User: The target is a FeoA-like domain-containing protein from Bilophila, of a family associated with ferrous iron transport. The site spans several strands, nearby loops and part of a helix, and the binder is an 85-residue helical minibinder.

Target sequence: MIRRLHHLRNGQSGFVIAIAAAGERAQRLRDMGLLPGVGITVMGRSPMGDLLSLRVMGTTLALRVADAEDVTVSTDD

Starting binder: NRIKRLTRAVAEDTRPVLEIAESTDPAEIEGYPEDAERLERSKRRLREEIGRLPPEDRELVEEMLRIAERTYEAAKRAYERVEAQ

Folding the sequences together gives this model.
Amino acid sequence: MIRRLHHLRNGQSGFVIAIAAAGERAQRLRDMGLLPGVGITVMGRSPMGDLLSLRVMGTTLALRVADAEDVTVSTDD
Amino acid sequence: NRIKRLTRAVAEDTRPVLEIAESTDPAEIEGYPEDAERLERSKRRLREEIGRLPPEDRELVEEMLRIAERTYEAAKRAYERVEAQ
């Protein structure tokens, strides 16, 4: 399936197909490792629900749900 | 699944072109013609199949293709600057 990253469930994996943001915001997402073709896994969410914990290339990072809305993934399902 | 393979191919082909678009190193930029041609082929193949997707999925794939095209153009500008010098 093709979905925005914030819709993935905990434990779900896929690969990045696009980042919809532009300019500096898009660059910051890429600098964190969110690049086309990169594999990702959703590890969990913060208690307030405003952050996603992601596994990306062996590293765990925290991403705001609002930023995850700009990331499009193809799920492994 | 053919659509999944084609979207992965476009994503994977976009990455080296994006590296060129963001690079200031002439050696990295020299790869533009081959990387750009590869991306163009994978974009074309995906476009041929996009009409078979559900409307929701089609919208996201079209966004992916627009982003890939902007990446291609940015890398082209980087390549042209290096050649002009």

How do they meet?

Model: All structures and outcomes here are computed predictions, with no binding measurements behind them. On binder helix 1, K4 hydrogen-bonds to the backbone of target T75 and D76, and R8 rests on target F15. Binder A11, T14 and R15 gather around target P36, while L18 and E22 engage target R30. On helix 3, D57 and E63 form salt bridges with target R3 and R4 respectively. Binder L60 lies against target I2, R3 and T72, and M64 against target I17 and A18.

User: Rank M64A with Y72K against the starting design: which binds more strongly?

Model: The variant is predicted to be far stronger. On helix 3, A64 only grazes target I17 and A18, where methionine was packed. New contacts form between binder T7 and target I17, binder L60 and target R4, and binder V61 and target I2, suggesting that a smaller side chain lets the helices settle closer. Binder position 72 has no steady target contact either way, but this trial cannot separate the substitutions. Both are carried forward.

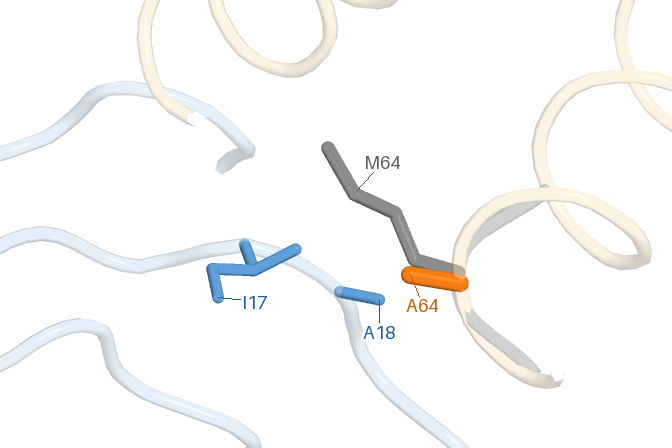
M64A beside target I17 and A18, with the old side chain gray, the new one orange and target residues blue. In every panel, a dashed line is a polar contact in that particular model; the description keeps to bonds found in a majority of the models.

User: Is P16A better, worse or a tie against the best design so far?

Model: Better, by prediction, and it is kept. Neither residue at this helix 1 position holds a target contact. Its neighbor R15, however, trades a hydrogen bond to the backbone of target P36 for packing against target L35 and P36. Proline disrupts helical hydrogen bonding, so alanine may give a more regular helix.

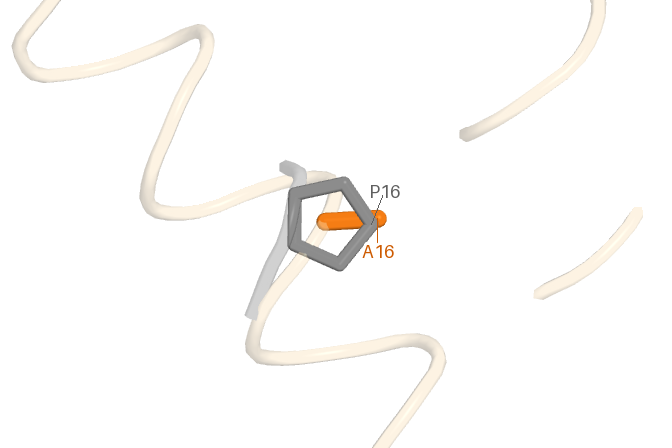
P16A, with no target residue near enough to draw.

User: Would R8V be expected to raise or lower binding?

Model: Lower it sharply, the prediction says. R8 on helix 1 lies against target F15, and with valine the binder cannot be placed reliably. Arginine's long side chain can cover an aromatic ring, whereas valine may fall short and is less suited to a helix.

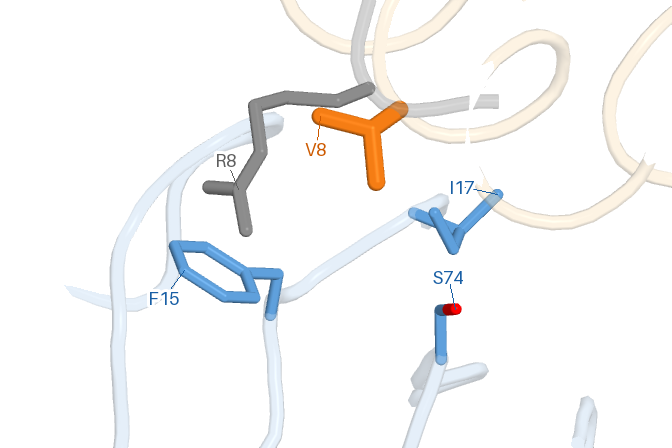
R8V with target F15, I17 and S74.

User: Which binds more strongly, L18V with I67M or the best design so far?

Model: The best design so far, by a wide predicted margin. On helix 1, L18 leans on target R30, while the shorter valine just brushes target R30 and L35. On helix 3, M67 reaches target I19 as well as A20, which isoleucine already touched. Binder K4 swaps packing for a salt bridge with target D76, but target I2 loses its hydrogen bond from binder D57 and its contact with binder V61. Either substitution could be responsible.

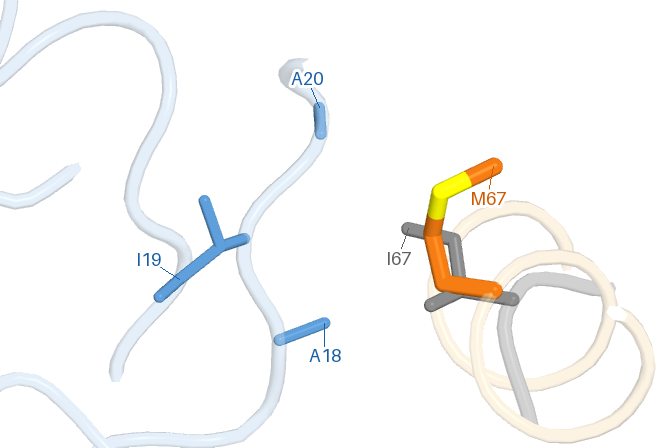
I67M with target A18, I19 and A20.

User: How would you tag D57L: better, worse or tie?

Model: Much worse, as modelled. In the best design so far, D57 on helix 3 touches target I2 and hydrogen-bonds to its backbone. Leucine keeps only the packing. Binder K4 also loses its bond to target T75, though it gains a salt bridge with target D76, and binder T7 leaves target F15. A greasy side chain may be poorly suited to lying beside the target's polar backbone.

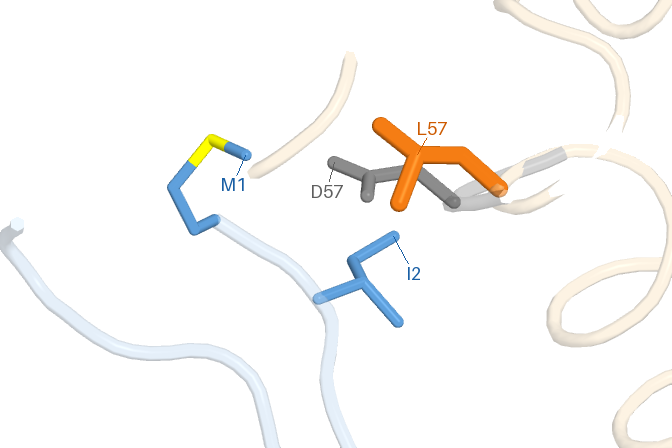
D57L with target M1 and I2.

User: Should L60G raise or lower binding?

Model: It is expected to lower it greatly. L60 on helix 3 nestles among target I2, R3, R4 and T72, and the glycine variant has no dependable docking. Removing the side chain probably empties that patch and loosens the helix.

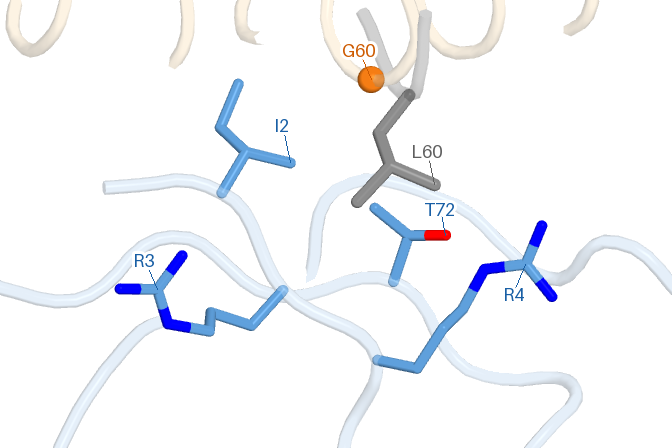
L60G with target I2, R3, R4 and T72.

User: Rank A11Y with E63Y against the best design so far.

Model: The best design so far is predicted to bind far more strongly. A11 on helix 1 sits against target P36, and E63 on helix 3 pairs with target R4. With both tyrosines, the binder's placement becomes uncertain. Crowding at the first position, a lost charge pair at the second, or both could explain it.

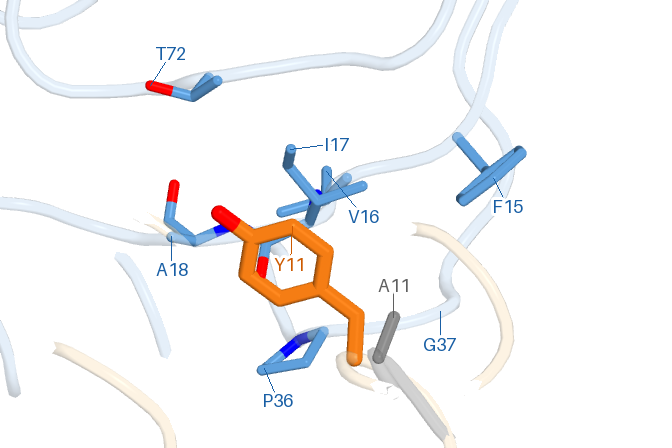
A11Y, with the variant laid onto the earlier design's pose, among target F15, V16, I17, A18, P36, G37 and T72.

User: Better, worse or tie for K4H?

Model: A predicted tie, so K4 stays. On helix 1, lysine touches target F15 and D76 and bonds to the backbone of target T75 and D76. Histidine lies against all of these and target S74, and bonds to S74 instead. Binder T7 also bonds to that serine while leaving target F15 and I17. The gains and losses seem to cancel.

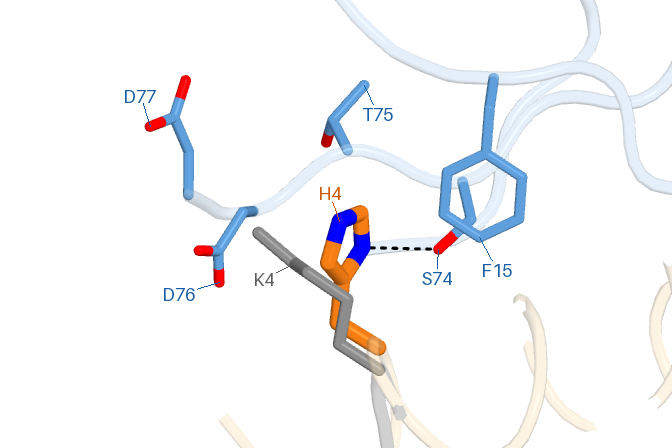
K4H with target F15, S74, T75, D76 and D77.

User: Would D57N strengthen or weaken binding?

Model: Neither; predicted binding is about unchanged, and D57 is retained. Asparagine still touches target I2 but lacks the backbone hydrogen bond, and some packing by binder T7 and V61 disappears. Losing that bond therefore seems insufficient to explain the leucine result. Polarity may matter more here.

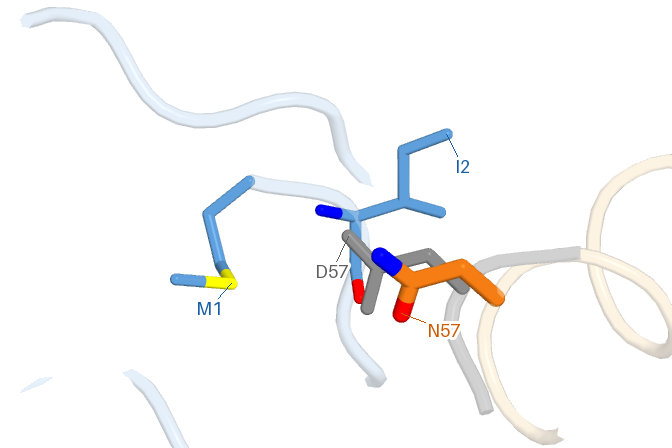
D57N with target M1 and I2.

User: Which ranks higher, V61P or the best design so far?

Model: The best design so far is computed to be much stronger. V61 contacts target I2, and proline leaves no trustworthy bound arrangement. Lacking a backbone amide hydrogen, it probably distorts helix 3 right beside binder L60.

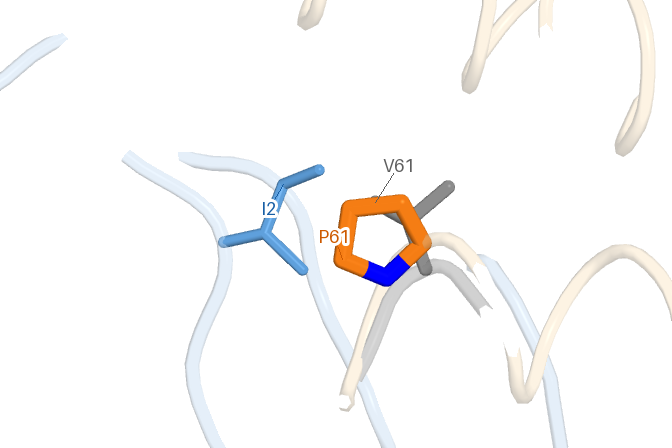
V61P with target I2.

User: Tag E63F as better, worse or tie.

Model: Worse, by a large predicted margin. Phenylalanine cannot replace the salt bridge from helix 3 to target R4, and the variant finds no convincing position on the target. This suggests that an aromatic ring is a poor exchange for the negative charge, consistent with the trial containing E63Y.

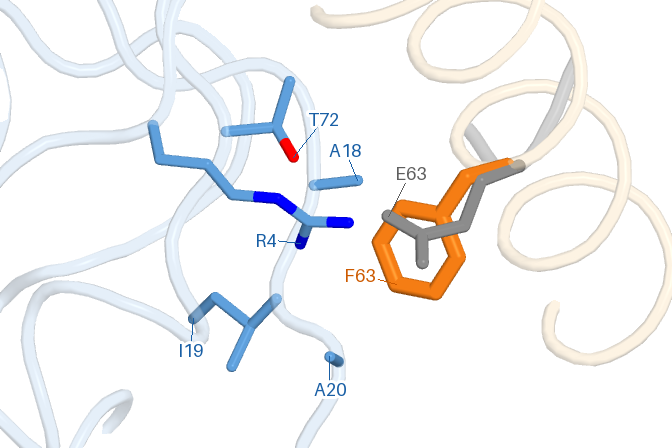
E63F with target R4, A18, I19, A20 and T72.

User: Would T7V with A11S raise or lower binding?

Model: Lower it steeply, according to the prediction. On helix 1, T7 meets target F15 and I17, and A11 meets target P36. The variant's docking is too uncertain to describe. Valine removes a hydroxyl, while serine adds one beside a nonpolar ring. This closely fitted stretch may be sensitive to polarity, though neither substitution can be singled out.

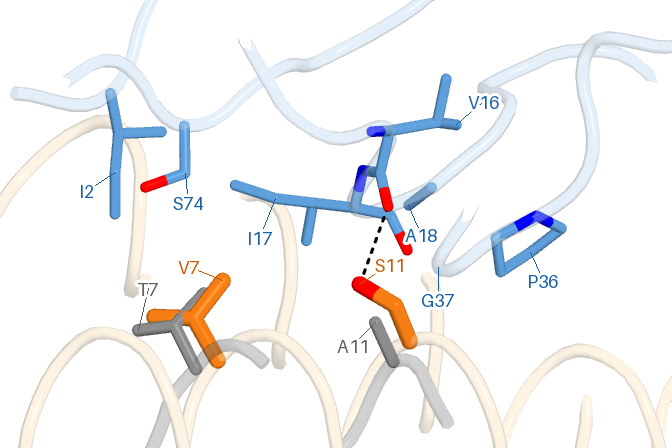
T7V and A11S with target I2, V16, I17, A18, P36, G37 and S74.

User: Which is stronger, N1D or the best design so far?

Model: Neither; they look equivalent in the prediction, and N1 stays. This residue lies in the loop at the binder's start, with no lasting target contact in either form, so the added charge probably has little to act on.

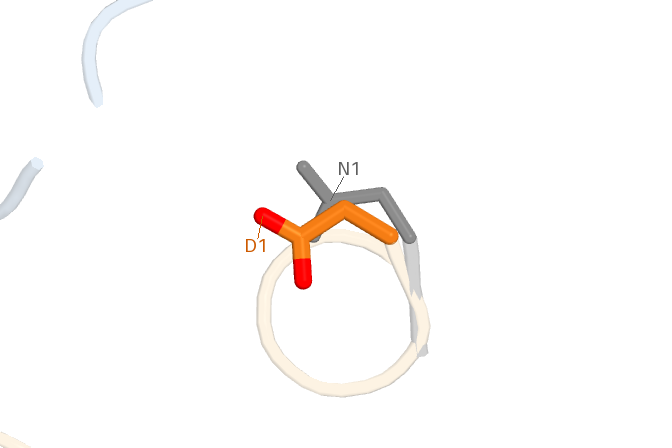
N1D, with no target residue close enough to show.

User: Does I67L come out better, worse or tied?

Model: Far worse, as computed. Isoleucine on helix 3 sits against target A20, whereas leucine only skims target I17, A18, I19 and P36. Binder K4 also loses packing with target D76, and binder R15 with target P36. The two side chains are equal in size and both hydrophobic, so shape is the likely difference.

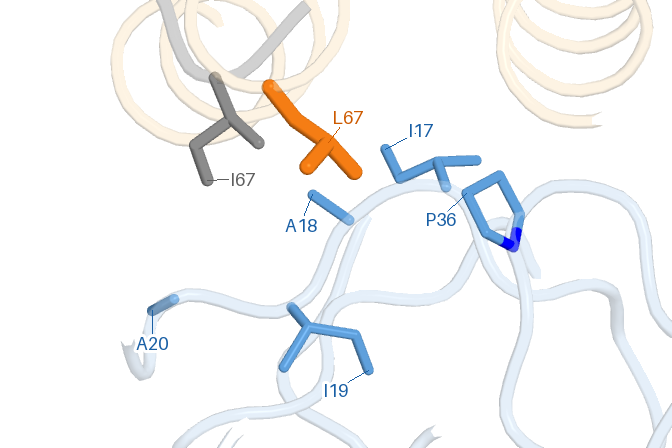
I67L with target I17, A18, I19, A20 and P36.

User: Is D57E expected to raise or lower binding?

Model: Raise it, by prediction, and E57 is carried forward. Glutamate preserves the packing and backbone hydrogen bond with target I2 and also reaches target M1, although binder K4 loses its packing against target D76. The extra methylene plausibly extends the contact surface while keeping a polar tip by the backbone.

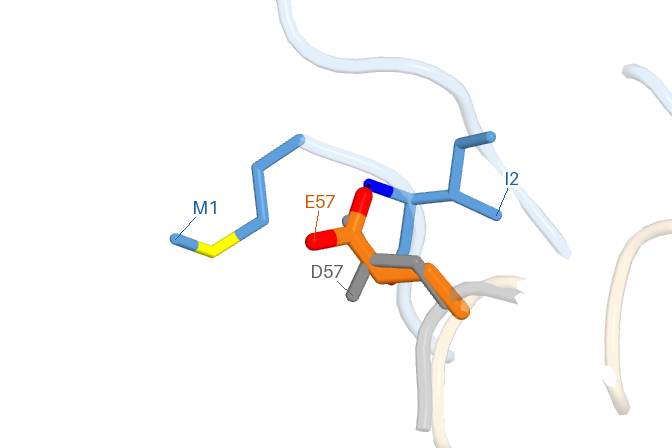
D57E with target M1 and I2.

User: Rank R52K against the best design so far.

Model: Their modelled binding is about equal, so R52 remains. Neither side chain on helix 2 makes steady contact with the target, and the positive charge is conserved, which probably explains the indifference.

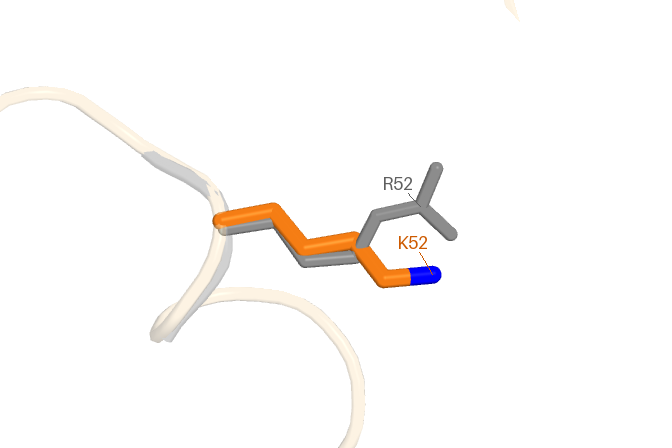
R52K, with no target residue within drawing range.

User: Which tag fits E57W: better, worse or tie?

Model: Worse, and the predicted drop is large. Glutamate contacts target M1 and bonds to the backbone of target I2, while tryptophan yields no reliable complex. As with leucine, a large hydrophobic group seems unsuitable at this spot on helix 3.

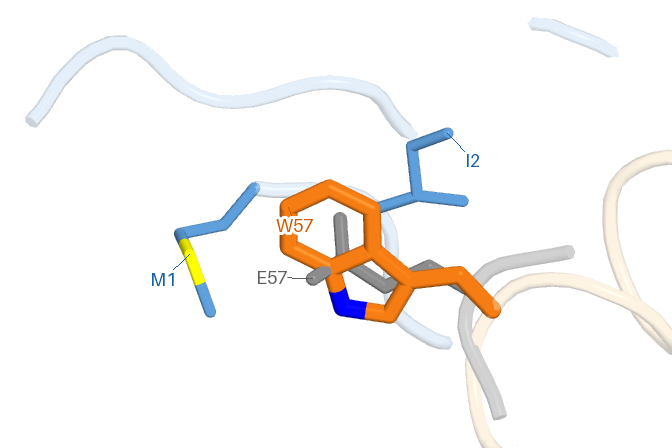
E57W with target M1 and I2.

User: Would binding rise or fall with L60D?

Model: It is predicted to fall a long way. Leucine fits among target I2, R3, R4 and T72, but with aspartate no clear binding position emerges. Despite the nearby arginines, this patch appears to need nonpolar bulk, and burying a charge is costly.

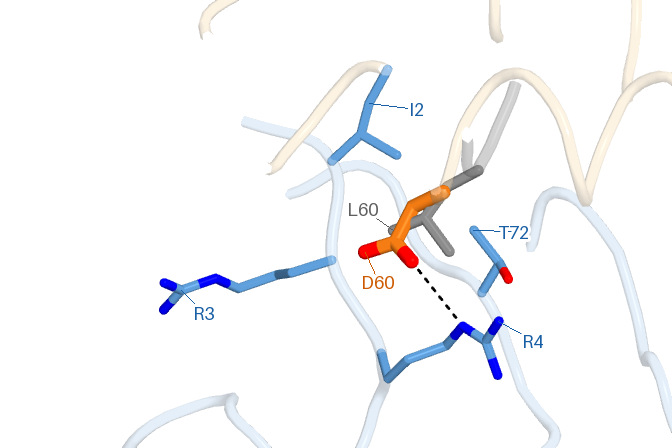
L60D with target I2, R3, R4 and T72.

User: Which binds more strongly, E22R with L60A or the best design so far?

Model: The best design so far, by a large computed margin. On helix 1, E22 pairs with target R30; arginine puts a like charge there, though it finds a salt bridge with target D31. On helix 3, A60 scarcely reaches target I2 and T72. Binder E63 loses its bridge to target R4, while binder A11 and I67 gain contacts with target F15 and A18 respectively. Repulsion and lost packing may both contribute, but their shares are unknown.

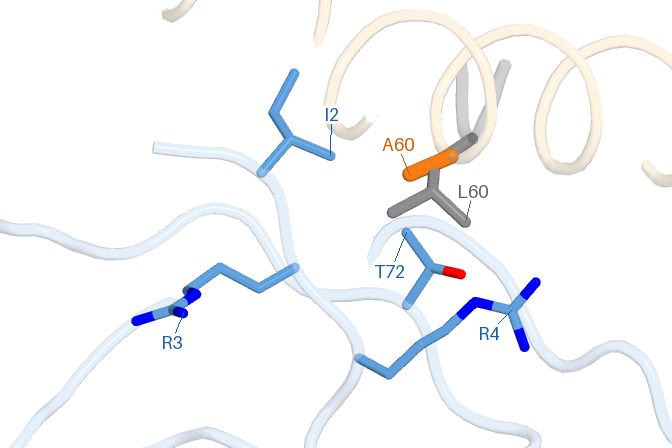
L60A with target I2, R3, R4 and T72.

User: Which design is best overall?

Model: The one carrying P16A, D57E, M64A and Y72K. It is predicted to bind far better than the start, with a confidently modelled interface.

Final binder: NRIKRLTRAVAEDTRAVLEIAESTDPAEIEGYPEDAERLERSKRRLREEIGRLPPEERELVEEALRIAERTKEAAKRAYERVEAQ

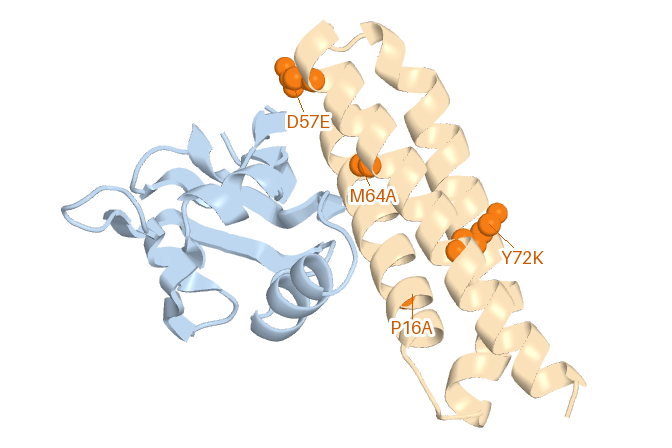
The whole final complex, with the target pale blue, the binder pale orange and side chains that differ from the start as orange spheres.

User: What does this target want from a binder?

Model: On helix 3, the predictions favor well-fitted hydrophobic side chains: L60 among target I2, R3, R4 and T72, V61 against target I2, and I67 against target A20. Binder position 57 does best with a polar residue, preferably glutamate, and E63 supplies a negative partner for target R4. A small residue at binder position 64 appears helpful, although it arrived together with Y72K.

On helix 1, they favor lysine or histidine at position 4, the long R8 over target F15, and alanine rather than proline at 16. Binder T7 meets target F15 and I17, while A11, T14 and R15 surround target P36, and L18 and E22 hold target R30. Support for keeping binder T7, A11, L18 and E22 comes only from paired substitutions, and T14 and R15 are untested.

The predictions argue against proline in the contacting helices, a tiny or acidic residue at binder position 60, large hydrophobic groups at 57, aromatics at 63, and even a modest change of shape at 67.